# Substitutions in a minibinder designed against a Chloroflexota ester cyclase

The target was an ester cyclase from Chloroflexota.

Target sequence: MENLLYKKPSELGDFTQEEQENLRIVMEELKAWDTHDLDRLYAVMDEDIIYHDVTLPPAKRHEGLKKFAEGWLKAAPDFTVFIEKFIVKGNYVVNVGRISGTITGEYFGQPGPNKPFDCMYCQVAVVENGKIKYIRDHWDSYTMMQQMGWAK

Starting binder sequence: SSPFEEQLEQLAEQLIEAAKNAPEPNDETEKKIDELMQAIMELYREYEEAQEDDDDDDDDDDDD

A model of the two together, with the target as the first chain:
């Protein structure tokens, strides 16, 4: 299976021109995560971004997102994103795929187990005025915790 | 379109409708978004498993 993240929007479906641009913007966000380029991440985020990883309270505005993103990539410095599907409707982009990495740093107050994880992931994103206004990330955190030896 | 694609489209449309009430949904809306995102992941997992089973399900020595 091929990672759709590195395809062109035109290769992923029969989208309107606006939808292709919205998809490109969300793909930039995901590439920023996959390459650990946080300036690239912030460049596509609205000033009033609400970024909600469902395991945590919402990260708000660029300051909140920075704390979350820096903390996560420090905990999982080999974090990668693999996208298996994009669904685009107007200014809404949904993606489904997998996230992978190894927690080697502190996470939820625990030292890293140094065990790899690979679990399913889904994100919904809202794009307005060429910037992402809202993201909700949902991932199979129970499977991740089992892989890391934190759940039975 | 396939039944998988129809189900995925329906779930995605519901998710998008629920997301229109963000950025600060109430608890009920937030639960609905999470349920739809989980349902999408489950549907896609089932689809992927069906594709893999077609590739692997071809011998006589597997009882299940």

All structures and binding effects described here are computational predictions that would have to be checked by experiment.

## Glu48Arg

In the starting binder, which served as the initial reference, Glu48 on helix 2 lay near the like-charged target Glu84. Reversing its charge was predicted to be neutral. Arg48 formed a salt bridge with Glu84 but approached target Arg98, probably trading one repulsion for another.

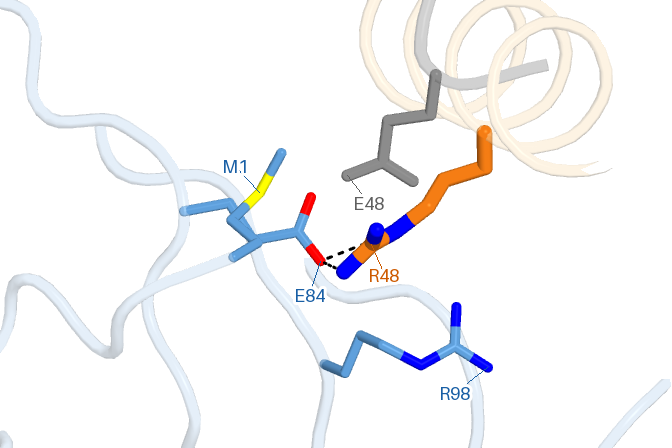
Glu48Arg near target Met1, Glu84 and Arg98, with the old side chain in gray, the new one in orange and target residues in blue. These views use one predicted model apiece and draw its polar contacts as dashes; only those that persist from model to model count as bonds in the text.

## Leu8Glu

Leu8, on binder helix 1, rested against target Lys85 and Ile87. Glutamate here gave a predicted loss. It reached the same residues without forming a salt bridge to the lysine, so a carboxylate beside nonpolar Ile87 probably paid an uncompensated desolvation cost.

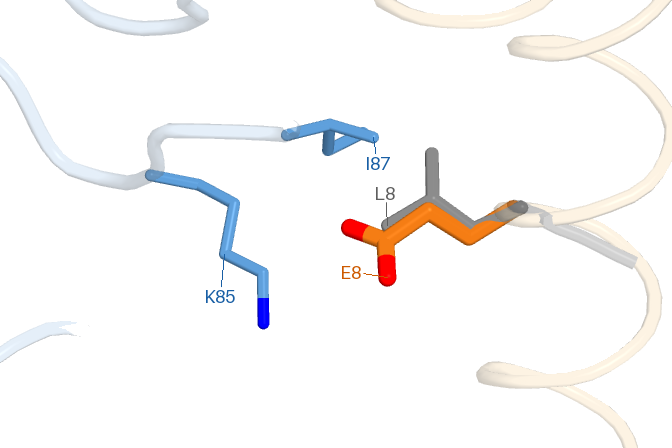
Leu8Glu with target Lys85 and Ile87.

## Arg45Leu

Arg45 of helix 2 contacted target Met120 and formed a salt bridge with Asp140. The substitution was predicted to be neutral. Leucine kept the Met120 contact, while binder Gln38 gained a hydrogen bond to target His138. The lost salt bridge appeared dispensable.

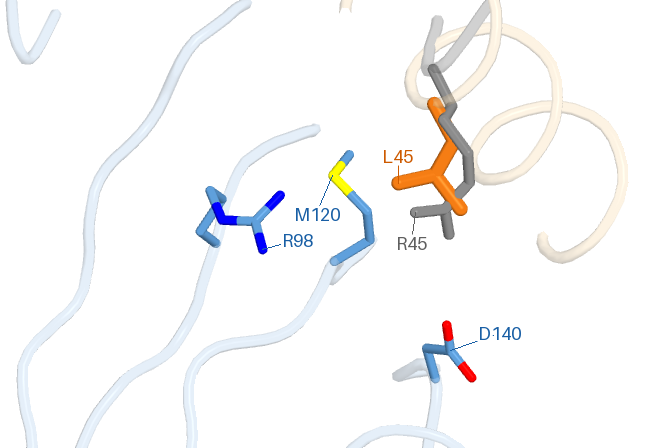
Arg45Leu with target Arg98, Met120 and Asp140.

## Ala12Tyr + Lys20Leu + Glu48Asp

On helix 1, Ala12 lay against target Ile87 and Lys20 against target Tyr92, while binder Glu48 sat near target Glu84. Together, the substitutions were predicted to be strongly deleterious. The variant could not be placed reliably on the target, leaving no contacts to interpret. Crowding by the tyrosine was a plausible cause, but its effect was not isolated.

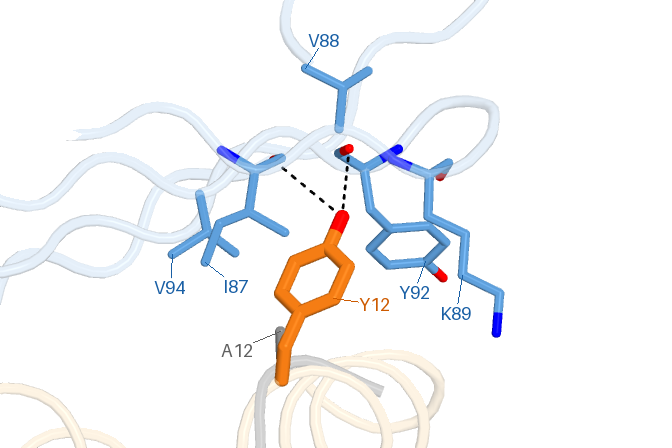
Ala12Tyr with target Ile87, Val88, Lys89, Tyr92 and Val94.

## Ile33Val

Ile33 of helix 2 only grazed target Arg136. Shortening it produced no predicted change. Valine made similarly faint contact, suggesting that the removed methyl group contributed little.

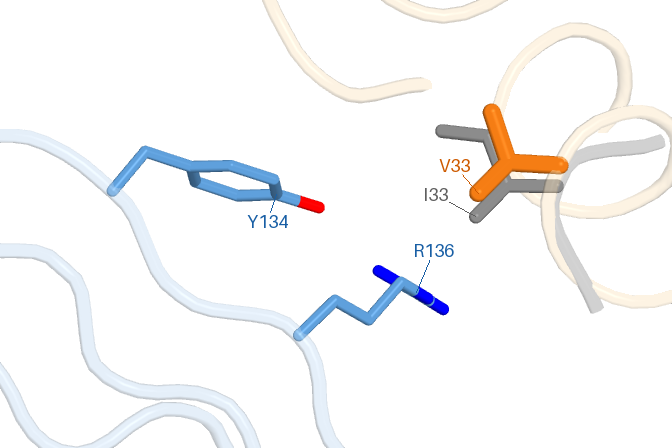
Ile33Val beside target Tyr134 and Arg136.

## Leu15Tyr

Leu15 of helix 1 covered target Val94 and Val124. Tyrosine was predicted to be deleterious. It retained only Val124, and binder Ala19, Glu30 and Met37 lost packing against target Tyr92, Arg136 and Gln123, respectively. The larger, rigid ring may have disturbed the seating of both helices.

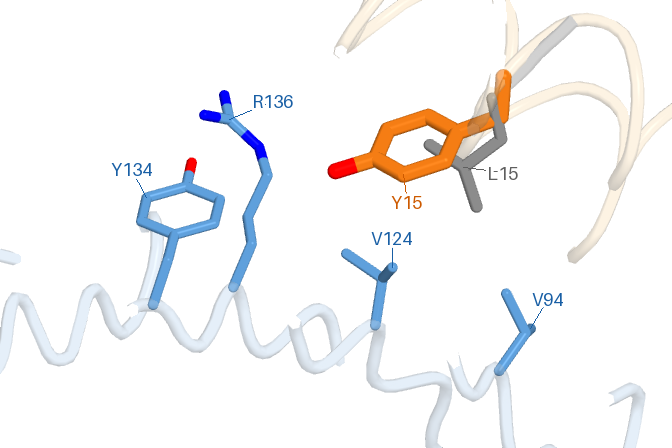
Leu15Tyr with target Val94, Val124, Tyr134 and Arg136.

## Met37Tyr

Met37, midway along helix 2, spanned target Cys122, Gln123, Val124, Arg136 and His138. Its replacement brought a predicted loss. Tyrosine hydrogen-bonded to the backbone of target Trp139 and Asp140 but left Gln123, Val124 and Arg136, and helix 1 also lost contacts. The new bonds apparently could not make up for the fit of a flexible, nonpolar chain across these strands.

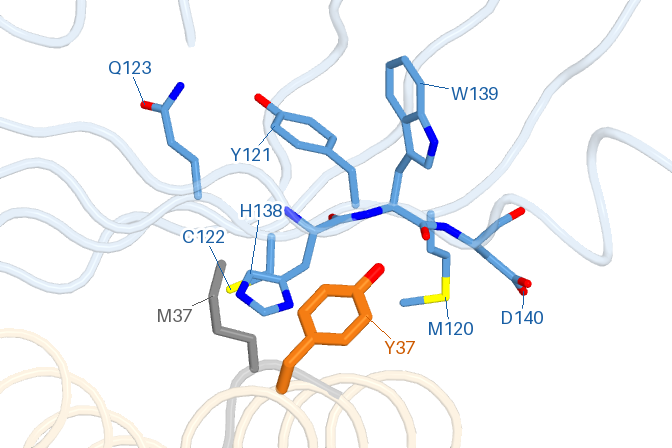
Met37Tyr with target Met120 to Gln123 and His138 to Asp140.

## Ala19Ile

Ala19, near the end of helix 1, touched target Tyr92. Isoleucine was predicted to be beneficial, and this variant became the reference. The longer side chain also reached target Val124 and Tyr134, probably filling hydrophobic space that alanine had left open. The gain came despite lost packing elsewhere, including that of binder Leu15 against target Val94.

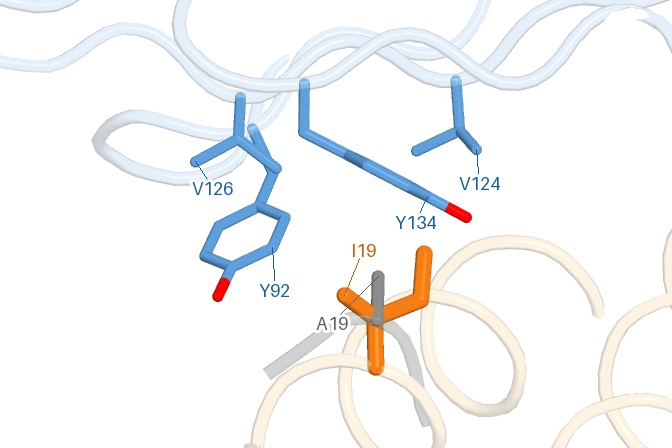
Ala19Ile with target Tyr92, Val124, Val126 and Tyr134.

## Glu48Ile

Binder Glu48 still lay close to target Glu84 in the new reference. Removing its charge was predicted to be neutral. Isoleucine hardly reached Glu84, and the result, like that for arginine, suggested that the repulsion mattered little.

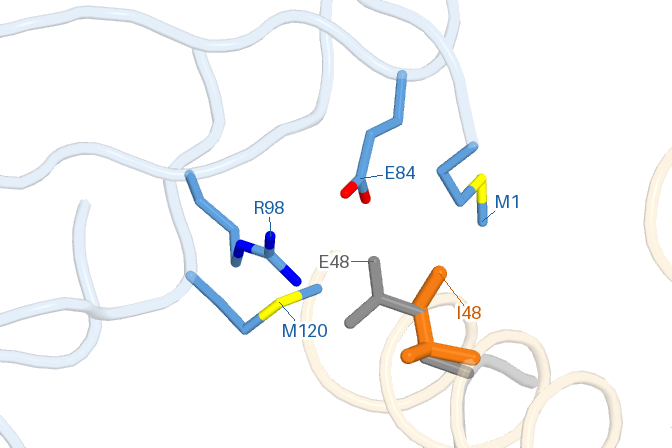
Glu48Ile near target Met1, Glu84, Arg98 and Met120.

## Ile19Phe + Gln38Met + Tyr44Ala

Binder Ile19 contacted target Tyr92, Val124 and Tyr134, and Gln38 on helix 2 hydrogen-bonded to target His138. Further along that helix, Tyr44 lay against target Glu84, Lys85, Val96 and Met120 and hydrogen-bonded to the Glu84 backbone. The combination yielded a predicted gain and became the reference.

Phe19 kept the same partners, Met38 rested against His138, and Ala44 touched only Val96. Binder Leu15 regained target Val94 and binder Ile40 reached Val96, although the salt bridge from binder Glu30 to target Arg136 was lost. Removing the bulky tyrosine may have let the helices settle better, but this variant could not apportion the credit.

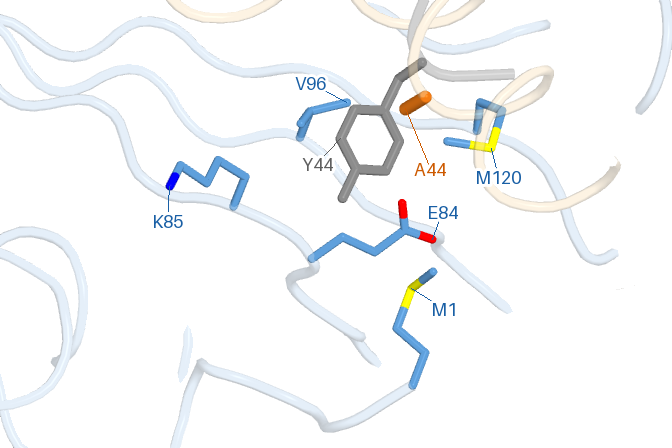
Tyr44Ala with target Met1, Glu84, Lys85, Val96 and Met120.

## Ile40Met

Ile40 of helix 2 sat against target Val96 and Cys122. The predicted effect of methionine was neutral. It kept Cys122 and exchanged Val96 for Val94, apparently an equivalent nonpolar contact.

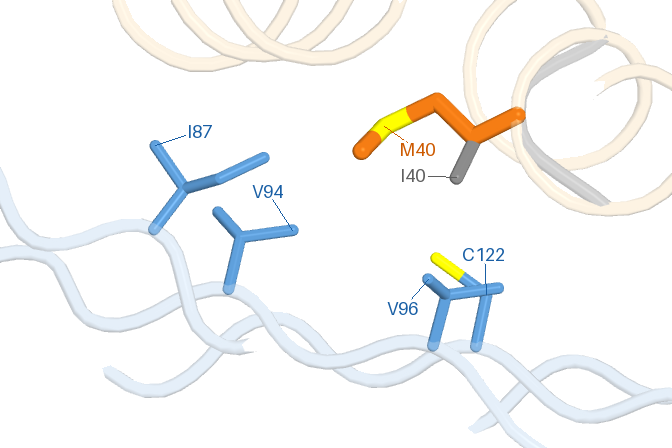
Ile40Met with target Ile87, Val94, Val96 and Cys122.

## Met41Tyr

Met41 of helix 2 lay across target Met120, Tyr121, Cys122, His138 and Trp139. Tyrosine gave neither a predicted gain nor a loss. It preserved these contacts and extended to target Asp140, suggesting that this site had room for a ring. Binder Glu30 regained its salt bridge, while binder Glu42 came near the like-charged Asp140.

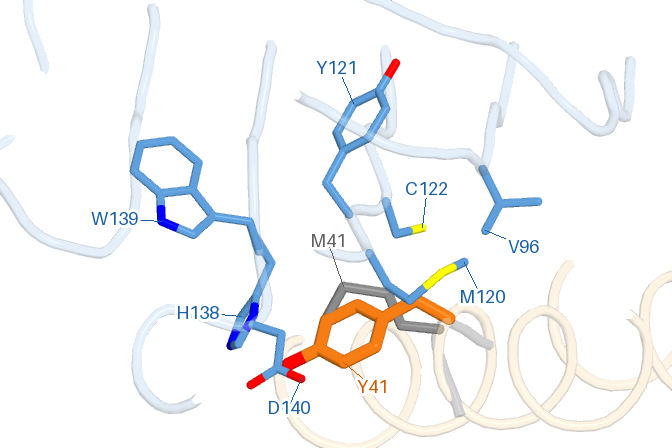
Met41Tyr with target Val96, Met120 to Cys122 and His138 to Asp140.

## Thr29Ala

Thr29, early in binder helix 2, had no consistent contact with the target. The substitution was predicted to be neutral. Alanine also stayed clear of the target, as expected for a position outside the interface.

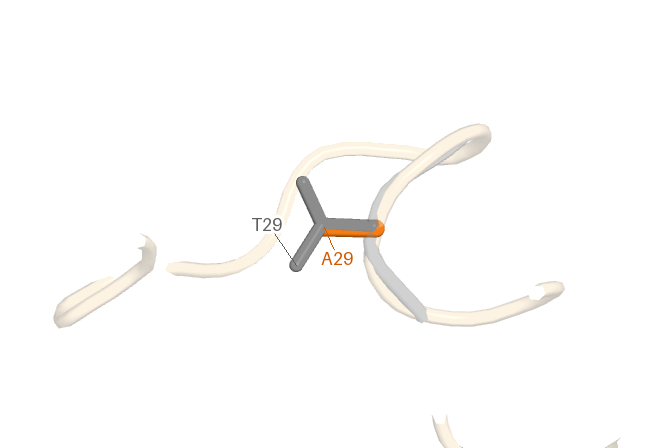
Thr29Ala, with no target residue close enough to be drawn.

## Ala12Phe

The methyl group of binder Ala12 lay against target Ile87 and Val94. Phenylalanine caused a large predicted loss. It touched the same residues, but binder Leu8, Tyr47 and Glu48 lost packing against target Ile87, Met1 and Arg98, respectively. The ring probably wedged the binder away from the strands, which would also fit the earlier variant containing Ala12Tyr.

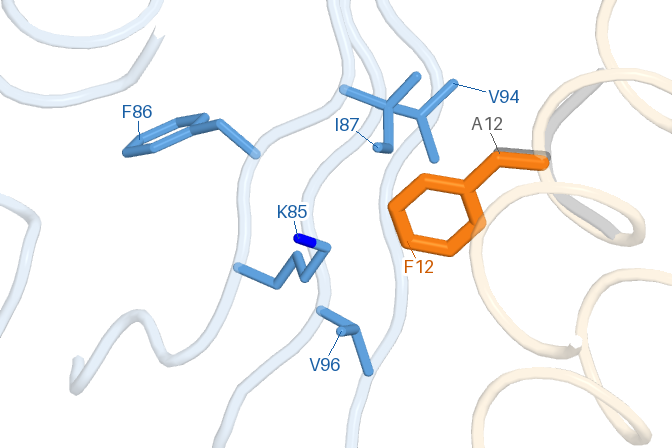
Ala12Phe with target Lys85, Phe86, Ile87, Val94 and Val96.

## Ala12Gly + Met38Gln + Met41Glu

Binder Ala12 touched target Ile87 and Val94, Met38 touched target His138, and Met41 spanned target Met120 to Cys122, His138 and Trp139. This variant was predicted to be deleterious. Gly12 and Gln38 made only faint contact with those partners, whereas Glu41 kept its neighbors and added hydrogen bonds to His138 and the backbone of Cys122 and Trp139. Lost packing, glycine's low helix propensity and burial of a charge could each have contributed.

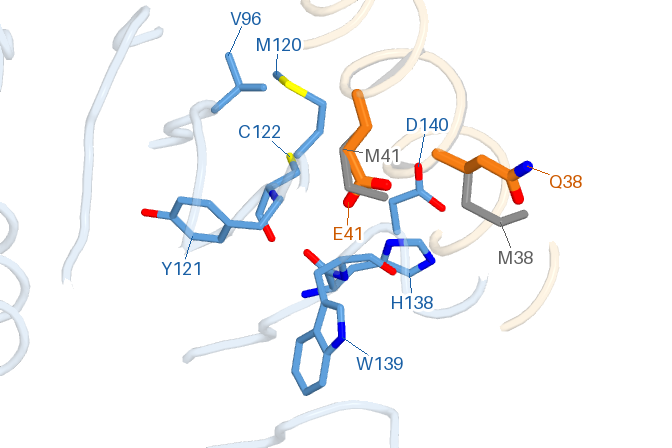
Met41Glu and Met38Gln with target Val96, Met120 to Cys122 and His138 to Asp140.

## Phe19Ile

Binder Phe19 contacted target Tyr92, Val124 and Tyr134. Restoring isoleucine was predicted to be beneficial, and the variant became the reference. Ile19 kept Val124 and Tyr134 but not Tyr92, while binder Glu30 and Ile33 re-engaged target Arg136. A medium-sized aliphatic group thus seemed to fit better than either alanine or a ring. By inference, the earlier combined gain arose from Gln38Met, Tyr44Ala or both.

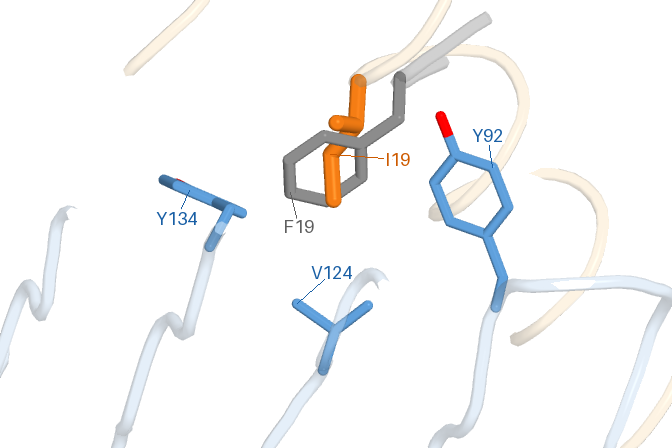
Phe19Ile with target Tyr92, Val124 and Tyr134.

## Glu5Trp + Asn21Asp + Pro25Leu

Glu5, early in helix 1, formed a salt bridge with target Lys85, whereas binder Asn21 and the loop residue Pro25 had no persistent target contacts. A predicted loss followed. Trp5 lay against Lys85 without the charge pairing, Asp21 remained unengaged, and Leu25 brushed target Tyr134. The missing salt bridge or a more flexible loop might have been responsible, but neither was tested alone.

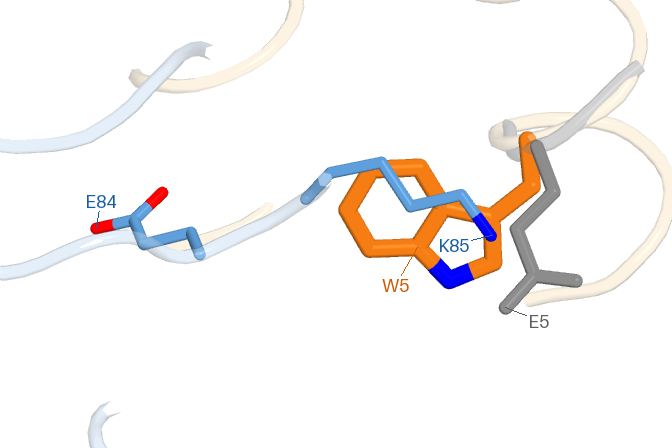
Glu5Trp with target Glu84 and Lys85.

## Leu15Ile + Lys20Ala + Ile40Gln

Binder Leu15 contacted target Val94 and Val124, Lys20 lay against target Tyr92, and Ile40 touched target Val96 and Cys122. The combined effect was predicted to be deleterious. Ile15 lost Val94, Ala20 scarcely reached Tyr92, and Gln40 placed a polar amide against the same nonpolar partners. Binder Leu8 also left target Ile87. Poorer hydrophobic packing was a likely cause, though not attributable to any one substitution.

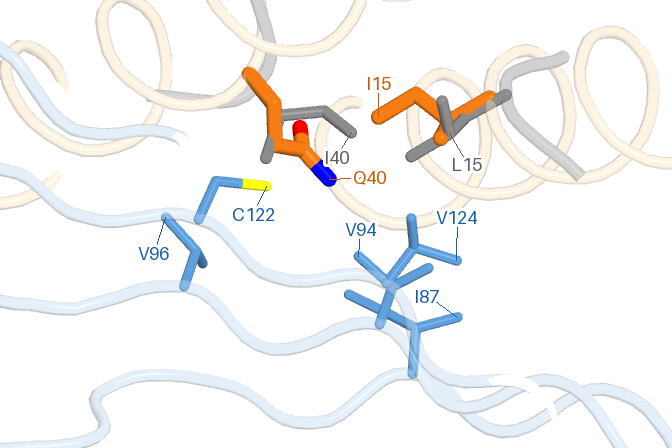
Ile40Gln and Leu15Ile with target Ile87, Val94, Val96, Cys122 and Val124.

## Arg45Leu

In this reference, binder Arg45 touched target Met120 without a salt bridge to Asp140. Leucine was again predicted to be neutral. It preserved the Met120 contact, suggesting that the position did not need a charge.

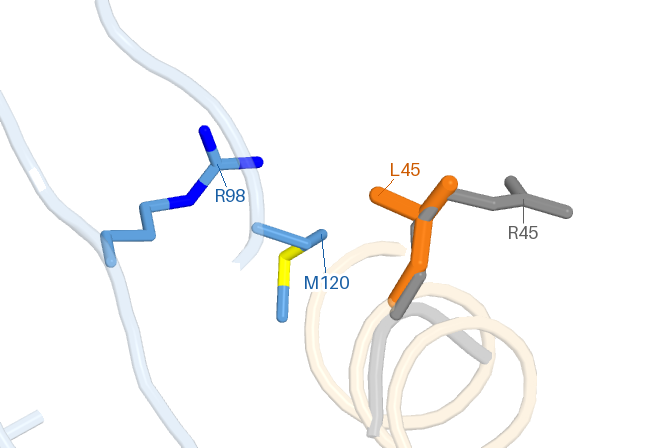
Arg45Leu with target Arg98 and Met120.

## Final design and target preferences

The best design carried Ala19Ile + Gln38Met + Tyr44Ala. It showed a large predicted gain over the starting binder, and its interface was modelled with confidence.

Final binder sequence: SSPFEEQLEQLAEQLIEAIKNAPEPNDETEKKIDELMMAIMELAREYEEAQEDDDDDDDDDDDD

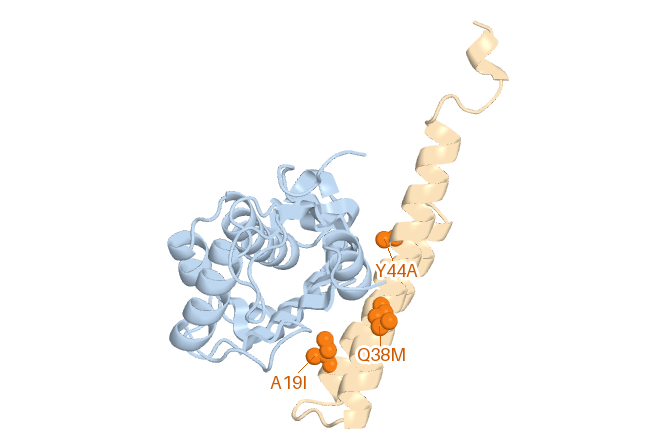
The final complex, with the target in pale blue, the binder in pale orange and side chains that differ from the start as orange spheres.

The predictions favored two helices laying closely fitted nonpolar side chains across the target's strands. On helix 1, this meant leucine at position 8 against target Ile87, alanine at 12 against Ile87 and Val94, leucine at 15 against Val94 and Val124, and isoleucine at 19 against Val124 and Tyr134. Binder Ile16 and Lys20 covered target Tyr92.

On helix 2, methionine was favored at position 37, spanning target Cys122 to Val124, Arg136 and His138. Position 40 accepted isoleucine or methionine beside Cys122, and position 41 accepted methionine or tyrosine over Met120 and Trp139. Methionine at 38 and alanine at 44 were supported only as a pair.

Salt bridges flanked this core, linking binder Glu5 to target Lys85, Glu13 to Lys89, and Glu30 and Asp34 to Arg136, although their individual value was not established. Binder positions 29, 33, 45 and 48 tolerated the single substitutions tried. The predictions argued against a negative charge at position 8 and against aromatic rings at 15, 19, 37 and especially 12. Added hydrogen bonds did not secure a predicted gain in variants that gave up nonpolar packing at positions 37 or 41, or around them.